The target is a plasmid-related protein from Pseudomonadota, or possibly one domain of it. Its binding site spans helices, strands and loops, mixing hydrophobic and charged side chains.

Target sequence: MTTEEQLLERYGPLLSLTDLSELLKRSPDGLRISLQSQSEFAVKWNAAKRKVGRRVYFRATDVAGLIDEA

The binder is a nanobody with this starting sequence: QVQLVESGGGMVQPGGSLRLSCAASGFTLSDYLLSWVRRAPGKGPEWVSTILDGNDDTYYADSVKGRFTISRDNAKNTLYLQMNSLKPEDTALYYCARPNDETASWRSLDYWGQGTQVTVSS

Folding the sequences together gives this model.
Amino acid sequence: MTTEEQLLERYGPLLSLTDLSELLKRSPDGLRISLQSQSEFAVKWNAAKRKVGRRVYFRATDVAGLIDEA
Amino acid sequence: QVQLVESGGGMVQPGGSLRLSCAASGFTLSDYLLSWVRRAPGKGPEWVSTILDGNDDTYYADSVKGRFTISRDNAKNTLYLQMNSLKPEDTALYYCARPNDETASWRSLDYWGQGTQVTVSS
């Protein structure tokens, strides 16, 4: 089972910040701080972001690619 | 009070079409991602489709890509699922659903309707 297939099964096409923190085994606050930086991590992971109203989501297909790349 | 009401289900022959509706009240559809999830007889829930802001970002399970189209009408606060080229495998109770504020996981959706039955048989 590919990473993308696993993410779609568990989360669907999008992950919230809370979902991503669970996946990466980080605290939500720690992850939020990391994403606010100018690091290469922040640049890559913020490119996977989508906004819906006031909420931010991460596309599962992009998340799978980033996980497999690391 | 948040409420979702599905309608538009029915019996149809293989190859036929149906359009499902999901009327929302108590919230503005454009502020949330919205999903269609289905439950076939004797099976667990299966994610079908998700829409983000308007019709710009839509997502489909592989089993329905090219046959189903999710959309919304913000003026009517209503979500739609256009189902074409229906197959017996599409027989299920179809729900629309909205996530809570903390997760986008379709398995953790807080608000569901009662569902509308779609039956595809000869």

Residues are numbered sequentially along each chain, without an antibody numbering scheme. All structures and outcomes here are computed, and none has been confirmed by experiment. Each mutant is made from, and compared with, the best nanobody so far, called the parent sequence.

## A104I

In the nanobody's CDR3 loop, A104 rests against target L14, L15 and Y57, and its backbone hydrogen-bonds to target D19. Which direction does predicted affinity move with A104I?

Downward. The mutant has no reliably modelled binding position. Branched isoleucine may need more room than this spot offers.

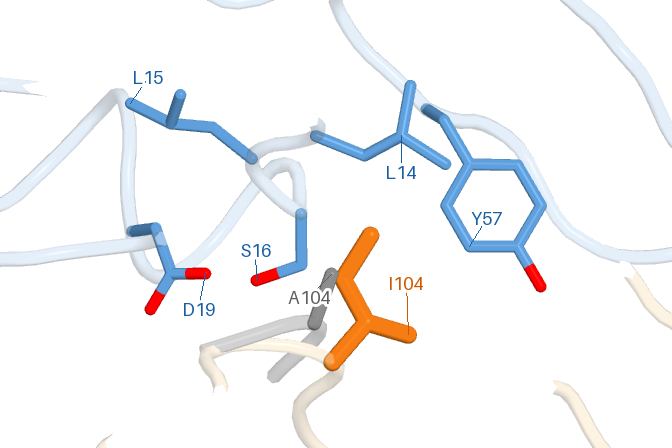
A104I near target L14, L15, S16, D19 and Y57, with the old side chain gray, the new one orange and target residues blue. These views use one predicted model apiece and draw its polar contacts as dashes; the description keeps to bonds found in a majority of the models.

## T50N

T50, in CDR2, lies against target P13. Which direction does modelled binding move with T50N?

Downward. The nanobody's placement becomes uncertain. Asparagine lacks threonine's methyl group and may be too polar for the proline ring.

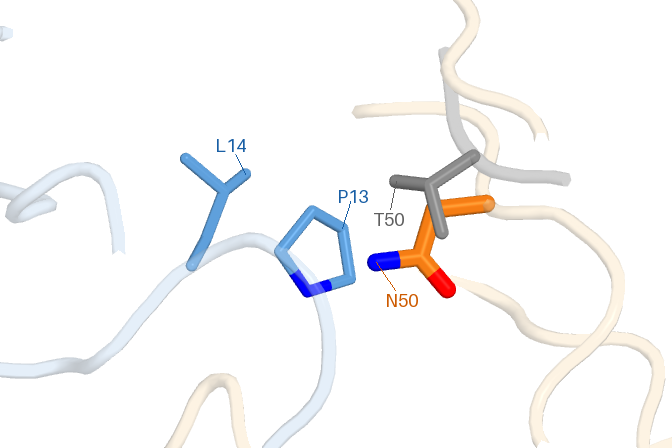
T50N beside target P13 and L14.

## E102L and A104V

The backbone of E102 hydrogen-bonds to target S16 and T18, while A104 meets target L14, L15, D19 and Y57. Which better describes the E102L/A104V mutant: a stronger predicted binder than the parent sequence, or a weaker one?

A weaker one. No dependable complex emerges. Crowding at 104 is plausible, but either replacement could be responsible.

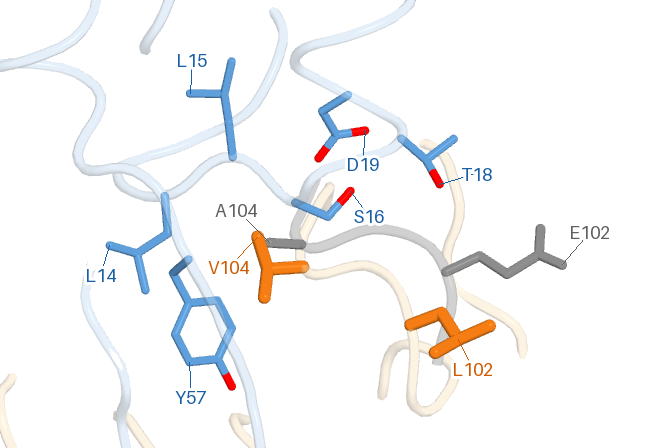
E102L and A104V with target L14, L15, S16, T18, D19 and Y57.

## W106L

W106 and target Y11 are hydrogen-bonded through their backbones. How does W106L change predicted affinity?

It lowers it, leaving the binding arrangement unclear. Leucine could make the same bond, so the large ring may help hold CDR3 in shape.

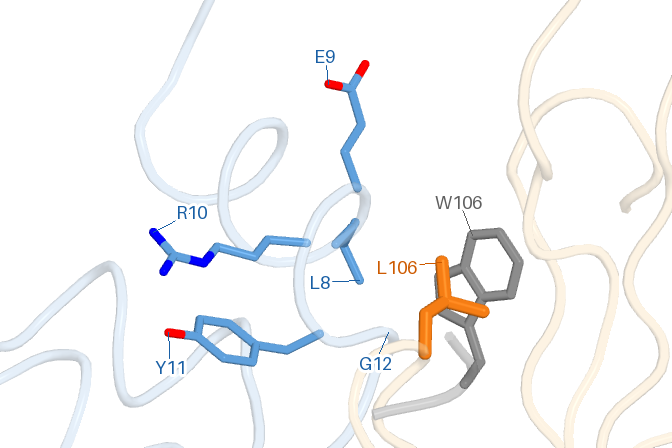
W106L near target L8, E9, R10, Y11 and G12.

## S105A

S105 touches target Y11, and its backbone bonds to target D19. Is it true that S105A would leave binding unaffected?

No, binding is predicted to rise, and S105A enters the parent sequence. Alanine keeps these contacts, although binder A104 slips off target L14. A nonpolar side chain may suit the tyrosine ring better than a hydroxyl does.

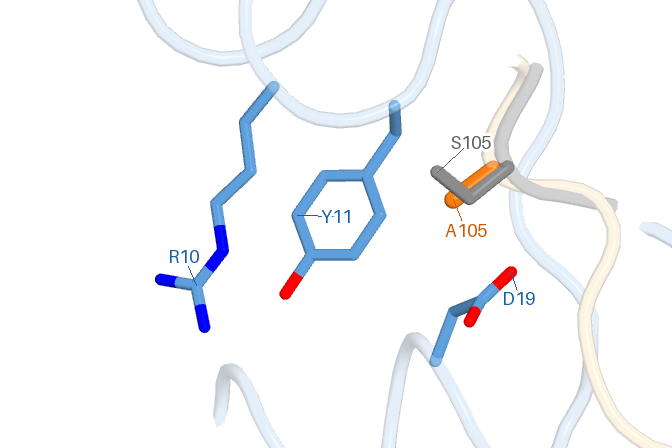
S105A beside target R10, Y11 and D19.

## L29F and A105M

L29, in CDR1, makes no lasting contact with the target, while A105 meets target Y11 and D19. Which direction does computed affinity move with L29F and A105M?

Sharply upward, and both are carried forward. F29 still does not engage the target. M105 gives up the backbone bond to target D19 but lies along R10 and Y11. Binder D31, D53 and A104 gain contact with target G53, V52 and L14 respectively, while binder L52 leaves target Y57. Methionine's reach may help, and phenylalanine may settle CDR1, but their shares cannot be separated.

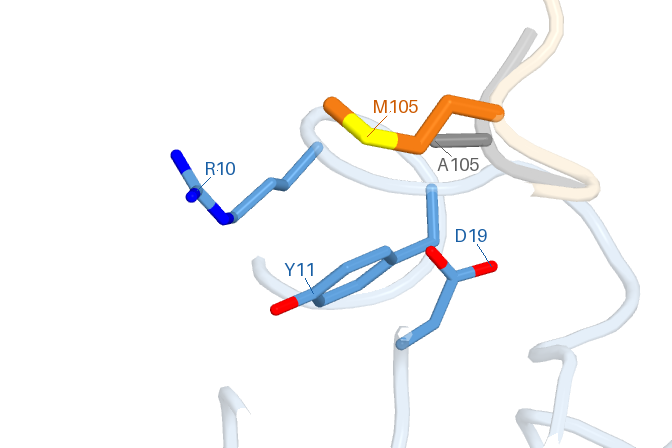
A105M beside target R10, Y11 and D19.

## R107W

R107 forms a salt bridge with target E9 and hydrogen-bonds to its backbone. Which direction does predicted binding move with R107W?

Downward. Tryptophan only grazes target R10, binder A104 leaves target L15, and binder W106 loses its bond to target Y11. The charge pair probably anchors this stretch of CDR3.

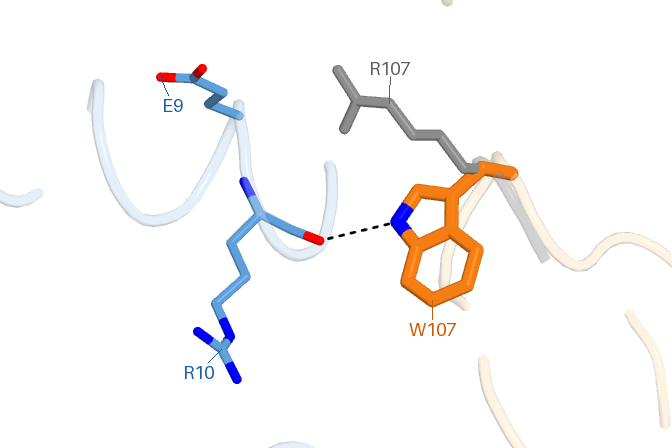
R107W with target E9 and R10.

## L33V

L33, in CDR1, presses against target Y57. Is the L33V mutant expected to bind more strongly than the parent sequence, or more weakly?

More weakly. Valine touches target L14 and V52 as well as Y57, so the contacts do not explain the drop.

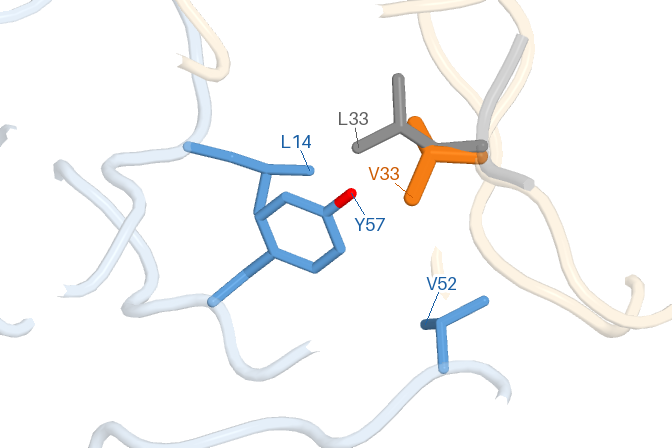
L33V among target L14, V52 and Y57.

## R107Y

R107 holds target E9 by both side chain and backbone. How does R107Y change modelled affinity?

It lowers it greatly. Tyrosine bonds to the backbone of target R10 instead, and the neighboring contacts with target L15 and Y11 are lost as with tryptophan. Neither aromatic residue supplies the positive charge that seems to matter here.

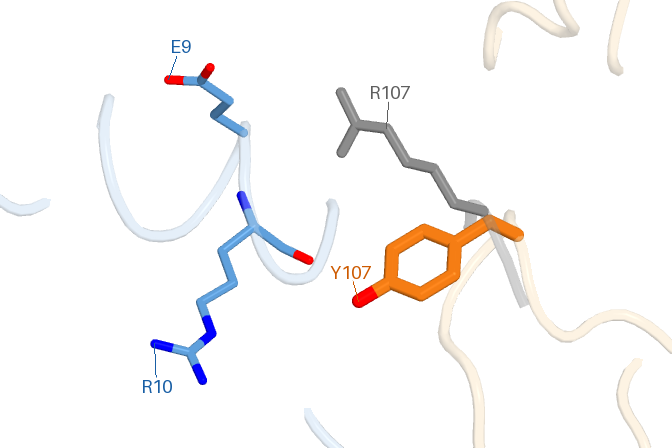
R107Y with target E9 and R10.

## M105T

M105 lies along target R10 and Y11. Is it true that M105T would leave binding unaffected?

No, predicted binding drops. Threonine reaches only Y11. Binder A104 loses target L15 and D19, and binder W106 loses its bond to target Y11. A short, polar, branched side chain seems to seat the loop less well.

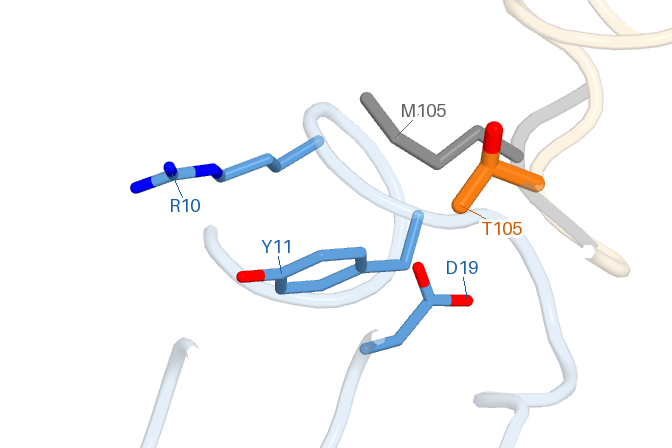
M105T beside target R10, Y11 and D19.

## A104V

A104 nestles against target L14, L15 and Y57, with a backbone bond to D19. Which direction does predicted affinity move with A104V alone?

Downward. Valine keeps the hydrophobic contacts, but the D19 bond disappears, as does the bond from binder W106 to target Y11. The added bulk probably lifts the loop's backbone away.

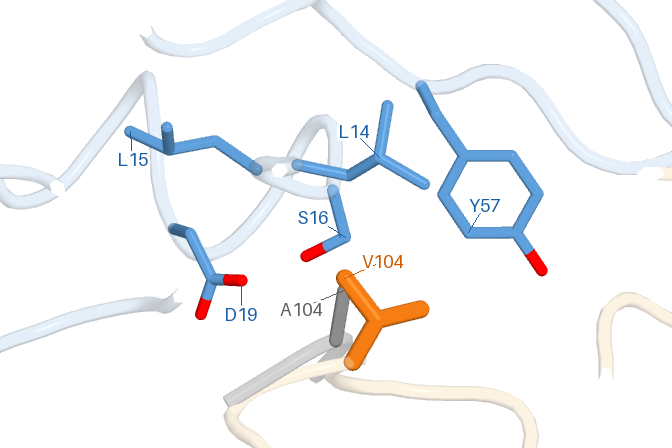
A104V with target L14, L15, S16, D19 and Y57.

## L33V and Y59W

L33 touches target Y57, and Y59 in CDR2 covers target P13 and L14. Which direction does computed binding move with L33V and Y59W?

Steeply downward. V33 adds target L14 and V52, and W59 keeps tyrosine's partners, but binder W106 loses its bond to target Y11. Since L33V alone costs less, the larger ring probably adds to the damage.

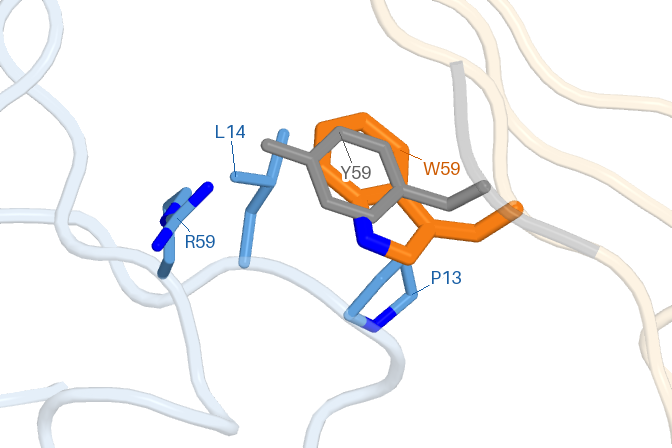
Y59W near target P13, L14 and R59.

## D31W

D31, in CDR1, sits against target G53, and its backbone bonds to target R55. Which better describes the D31W mutant: a stronger predicted binder than the parent sequence, or a weaker one?

A weaker one. Tryptophan keeps the G53 contact but loses the R55 bond, perhaps because its bulk shifts the backbone.

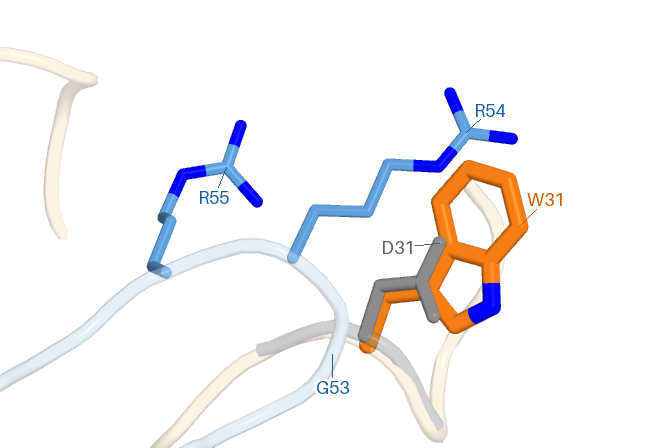
D31W beside target G53, R54 and R55.

## P99G

P99, early in CDR3, just brushes target Y57. How does P99G change predicted affinity?

It lowers it greatly. Glycine makes no consistent target contact. Binder T50, T103 and A104 lose target P13, D19 and L15 respectively, although binder N100 gains a backbone bond to target Y57 and binder M105 reaches target G12. Rigid proline probably sets a loop shape that flexible glycine cannot hold.

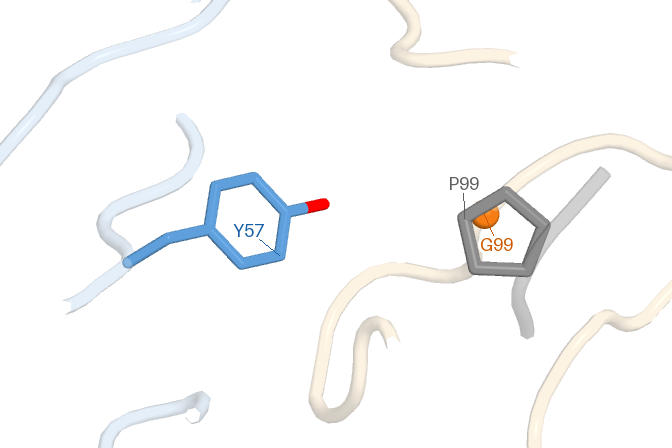
P99G near target Y57.

## T103N

T103 hydrogen-bonds to target D19. Is it true that T103N would leave binding unaffected?

No, modelled binding drops. Asparagine only skims target S16 and D19, and binder A104 leaves target L14 and L15. An amide can donate hydrogen bonds too, but its geometry seems a poorer match.

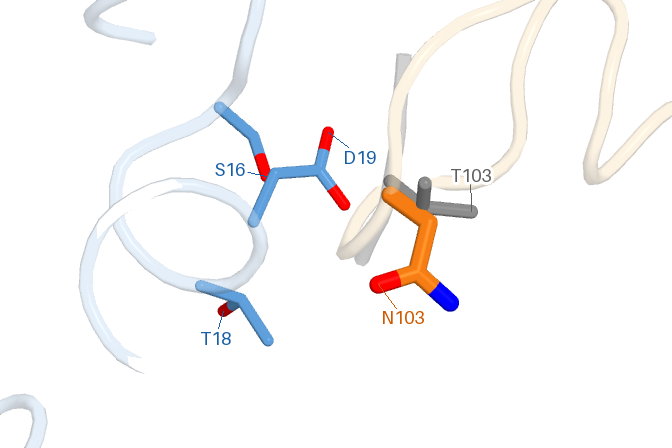
T103N with target S16, T18 and D19.

## D110A

D110, late in CDR3, has no regular partner on the target. Which direction does predicted affinity move with D110A?

Upward, and D110A joins the parent sequence. Alanine has no partner either, and binder A104 loses target L14 and L15, so contacts do not account for the gain. Removing the charge may act indirectly on the loop.

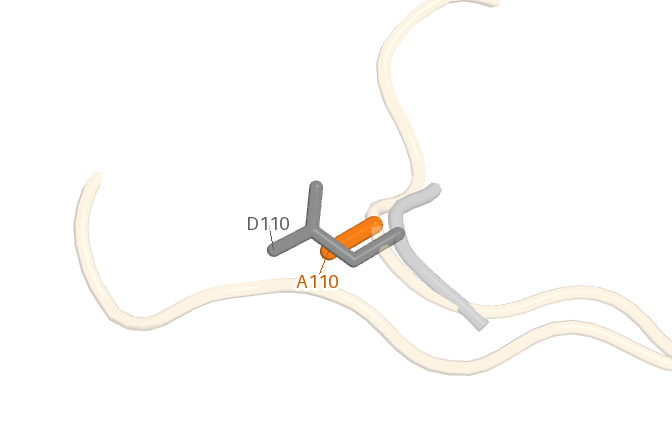
D110A, with no target residue close enough to draw.

## T103S and W106H

T103 bonds to target D19, and W106 now bonds to the backbones of target E9 and Y11. Which direction does computed binding move with T103S and W106H?

Far downward. Neither new residue keeps hold of the target. Binder E102 and A104 lose backbone bonds to target S16 and D19, and binder M105 leaves target R10. The loop appears to loosen broadly, though neither replacement can be singled out.

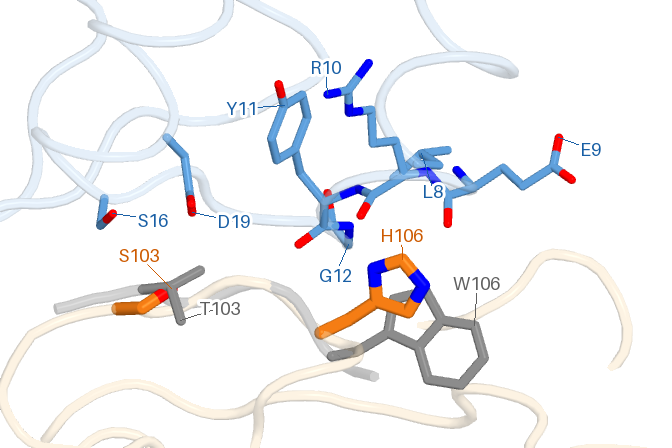
T103S and W106H with target L8, E9, R10, Y11, G12, S16 and D19.

## A104Y

A104 now touches target Y57 and retains its backbone bond to target D19. Is the A104Y mutant a stronger predicted binder than the parent sequence, or a weaker one?

A much weaker one. Tyrosine keeps those contacts and adds target P13 and L14, but binder M105 leaves target R10, and binder W106 and R107 lose their hydrogen bond and salt bridge, respectively, to target E9. As with valine and isoleucine, bulk probably displaces the loop.

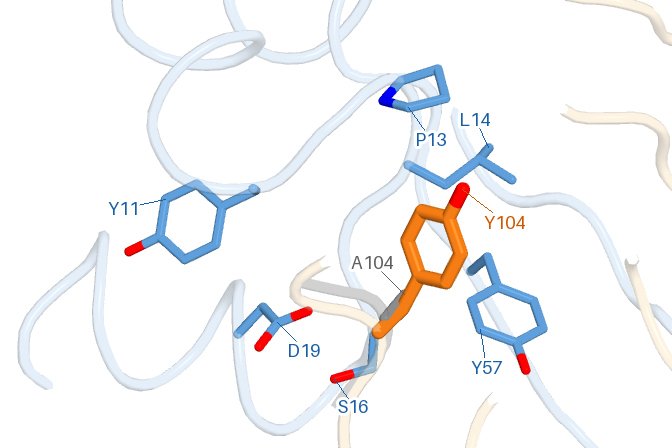
A104Y among target Y11, P13, L14, S16, D19 and Y57.

## L109F

L109, in CDR3, makes no persistent target contact. How does L109F change predicted affinity?

It raises it, and L109F is kept. Phenylalanine also stays off the target, but binder A104 regains target L14 and L15, while binder W106 loses its bond to target E9. The ring may support CDR3 from within the nanobody.

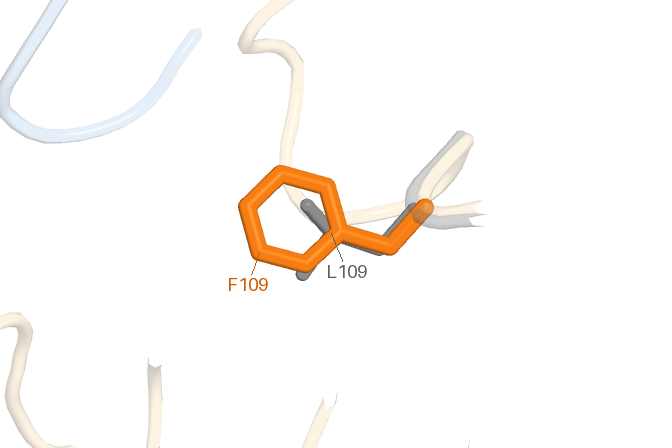
L109F, with no target residue near enough to show.

## What the target favors

The best design overall carries L29F, S105M, L109F and D110A, and is predicted to bind far better than the start.

Its sequence is: QVQLVESGGGMVQPGGSLRLSCAASGFTFSDYLLSWVRRAPGKGPEWVSTILDGNDDTYYADSVKGRFTISRDNAKNTLYLQMNSLKPEDTALYYCARPNDETAMWRSFAYWGQGTQVTVSS

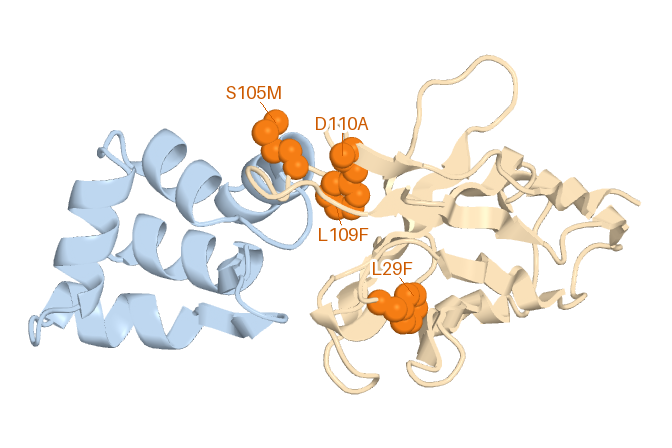
The final complex, with the target pale blue, the binder pale orange and side chains that differ from the start as orange spheres.

The predictions favor a closely seated CDR3. It needs threonine at 103 to bond to target D19, small alanine at 104 against target L14, L15 and Y57, and long, nonpolar methionine at 105 beside target Y11. Tryptophan is preferred at 106, and positively charged arginine at 107 opposite target E9. The backbones of binder residues 102, 104 and 106 add hydrogen bonds.

Around this loop, binder L33, W47, T50, L52 and Y59 cover the hydrophobic surface of target P13, L14, V52 and Y57, while binder D57 and D101 form salt bridges with target R50 and R55. Behind the interface, the predictions favor P99, F109 and A110, probably for the loop shape they support.

They disfavor bulk at binder position 104, aromatic residues at 107, glycine at 99, asparagine at 50 or 103, valine at 33 and tryptophan at 31. On this target, extra side-chain contact appears to be a poor trade for disturbing the hydrogen bonds and salt bridges along CDR3.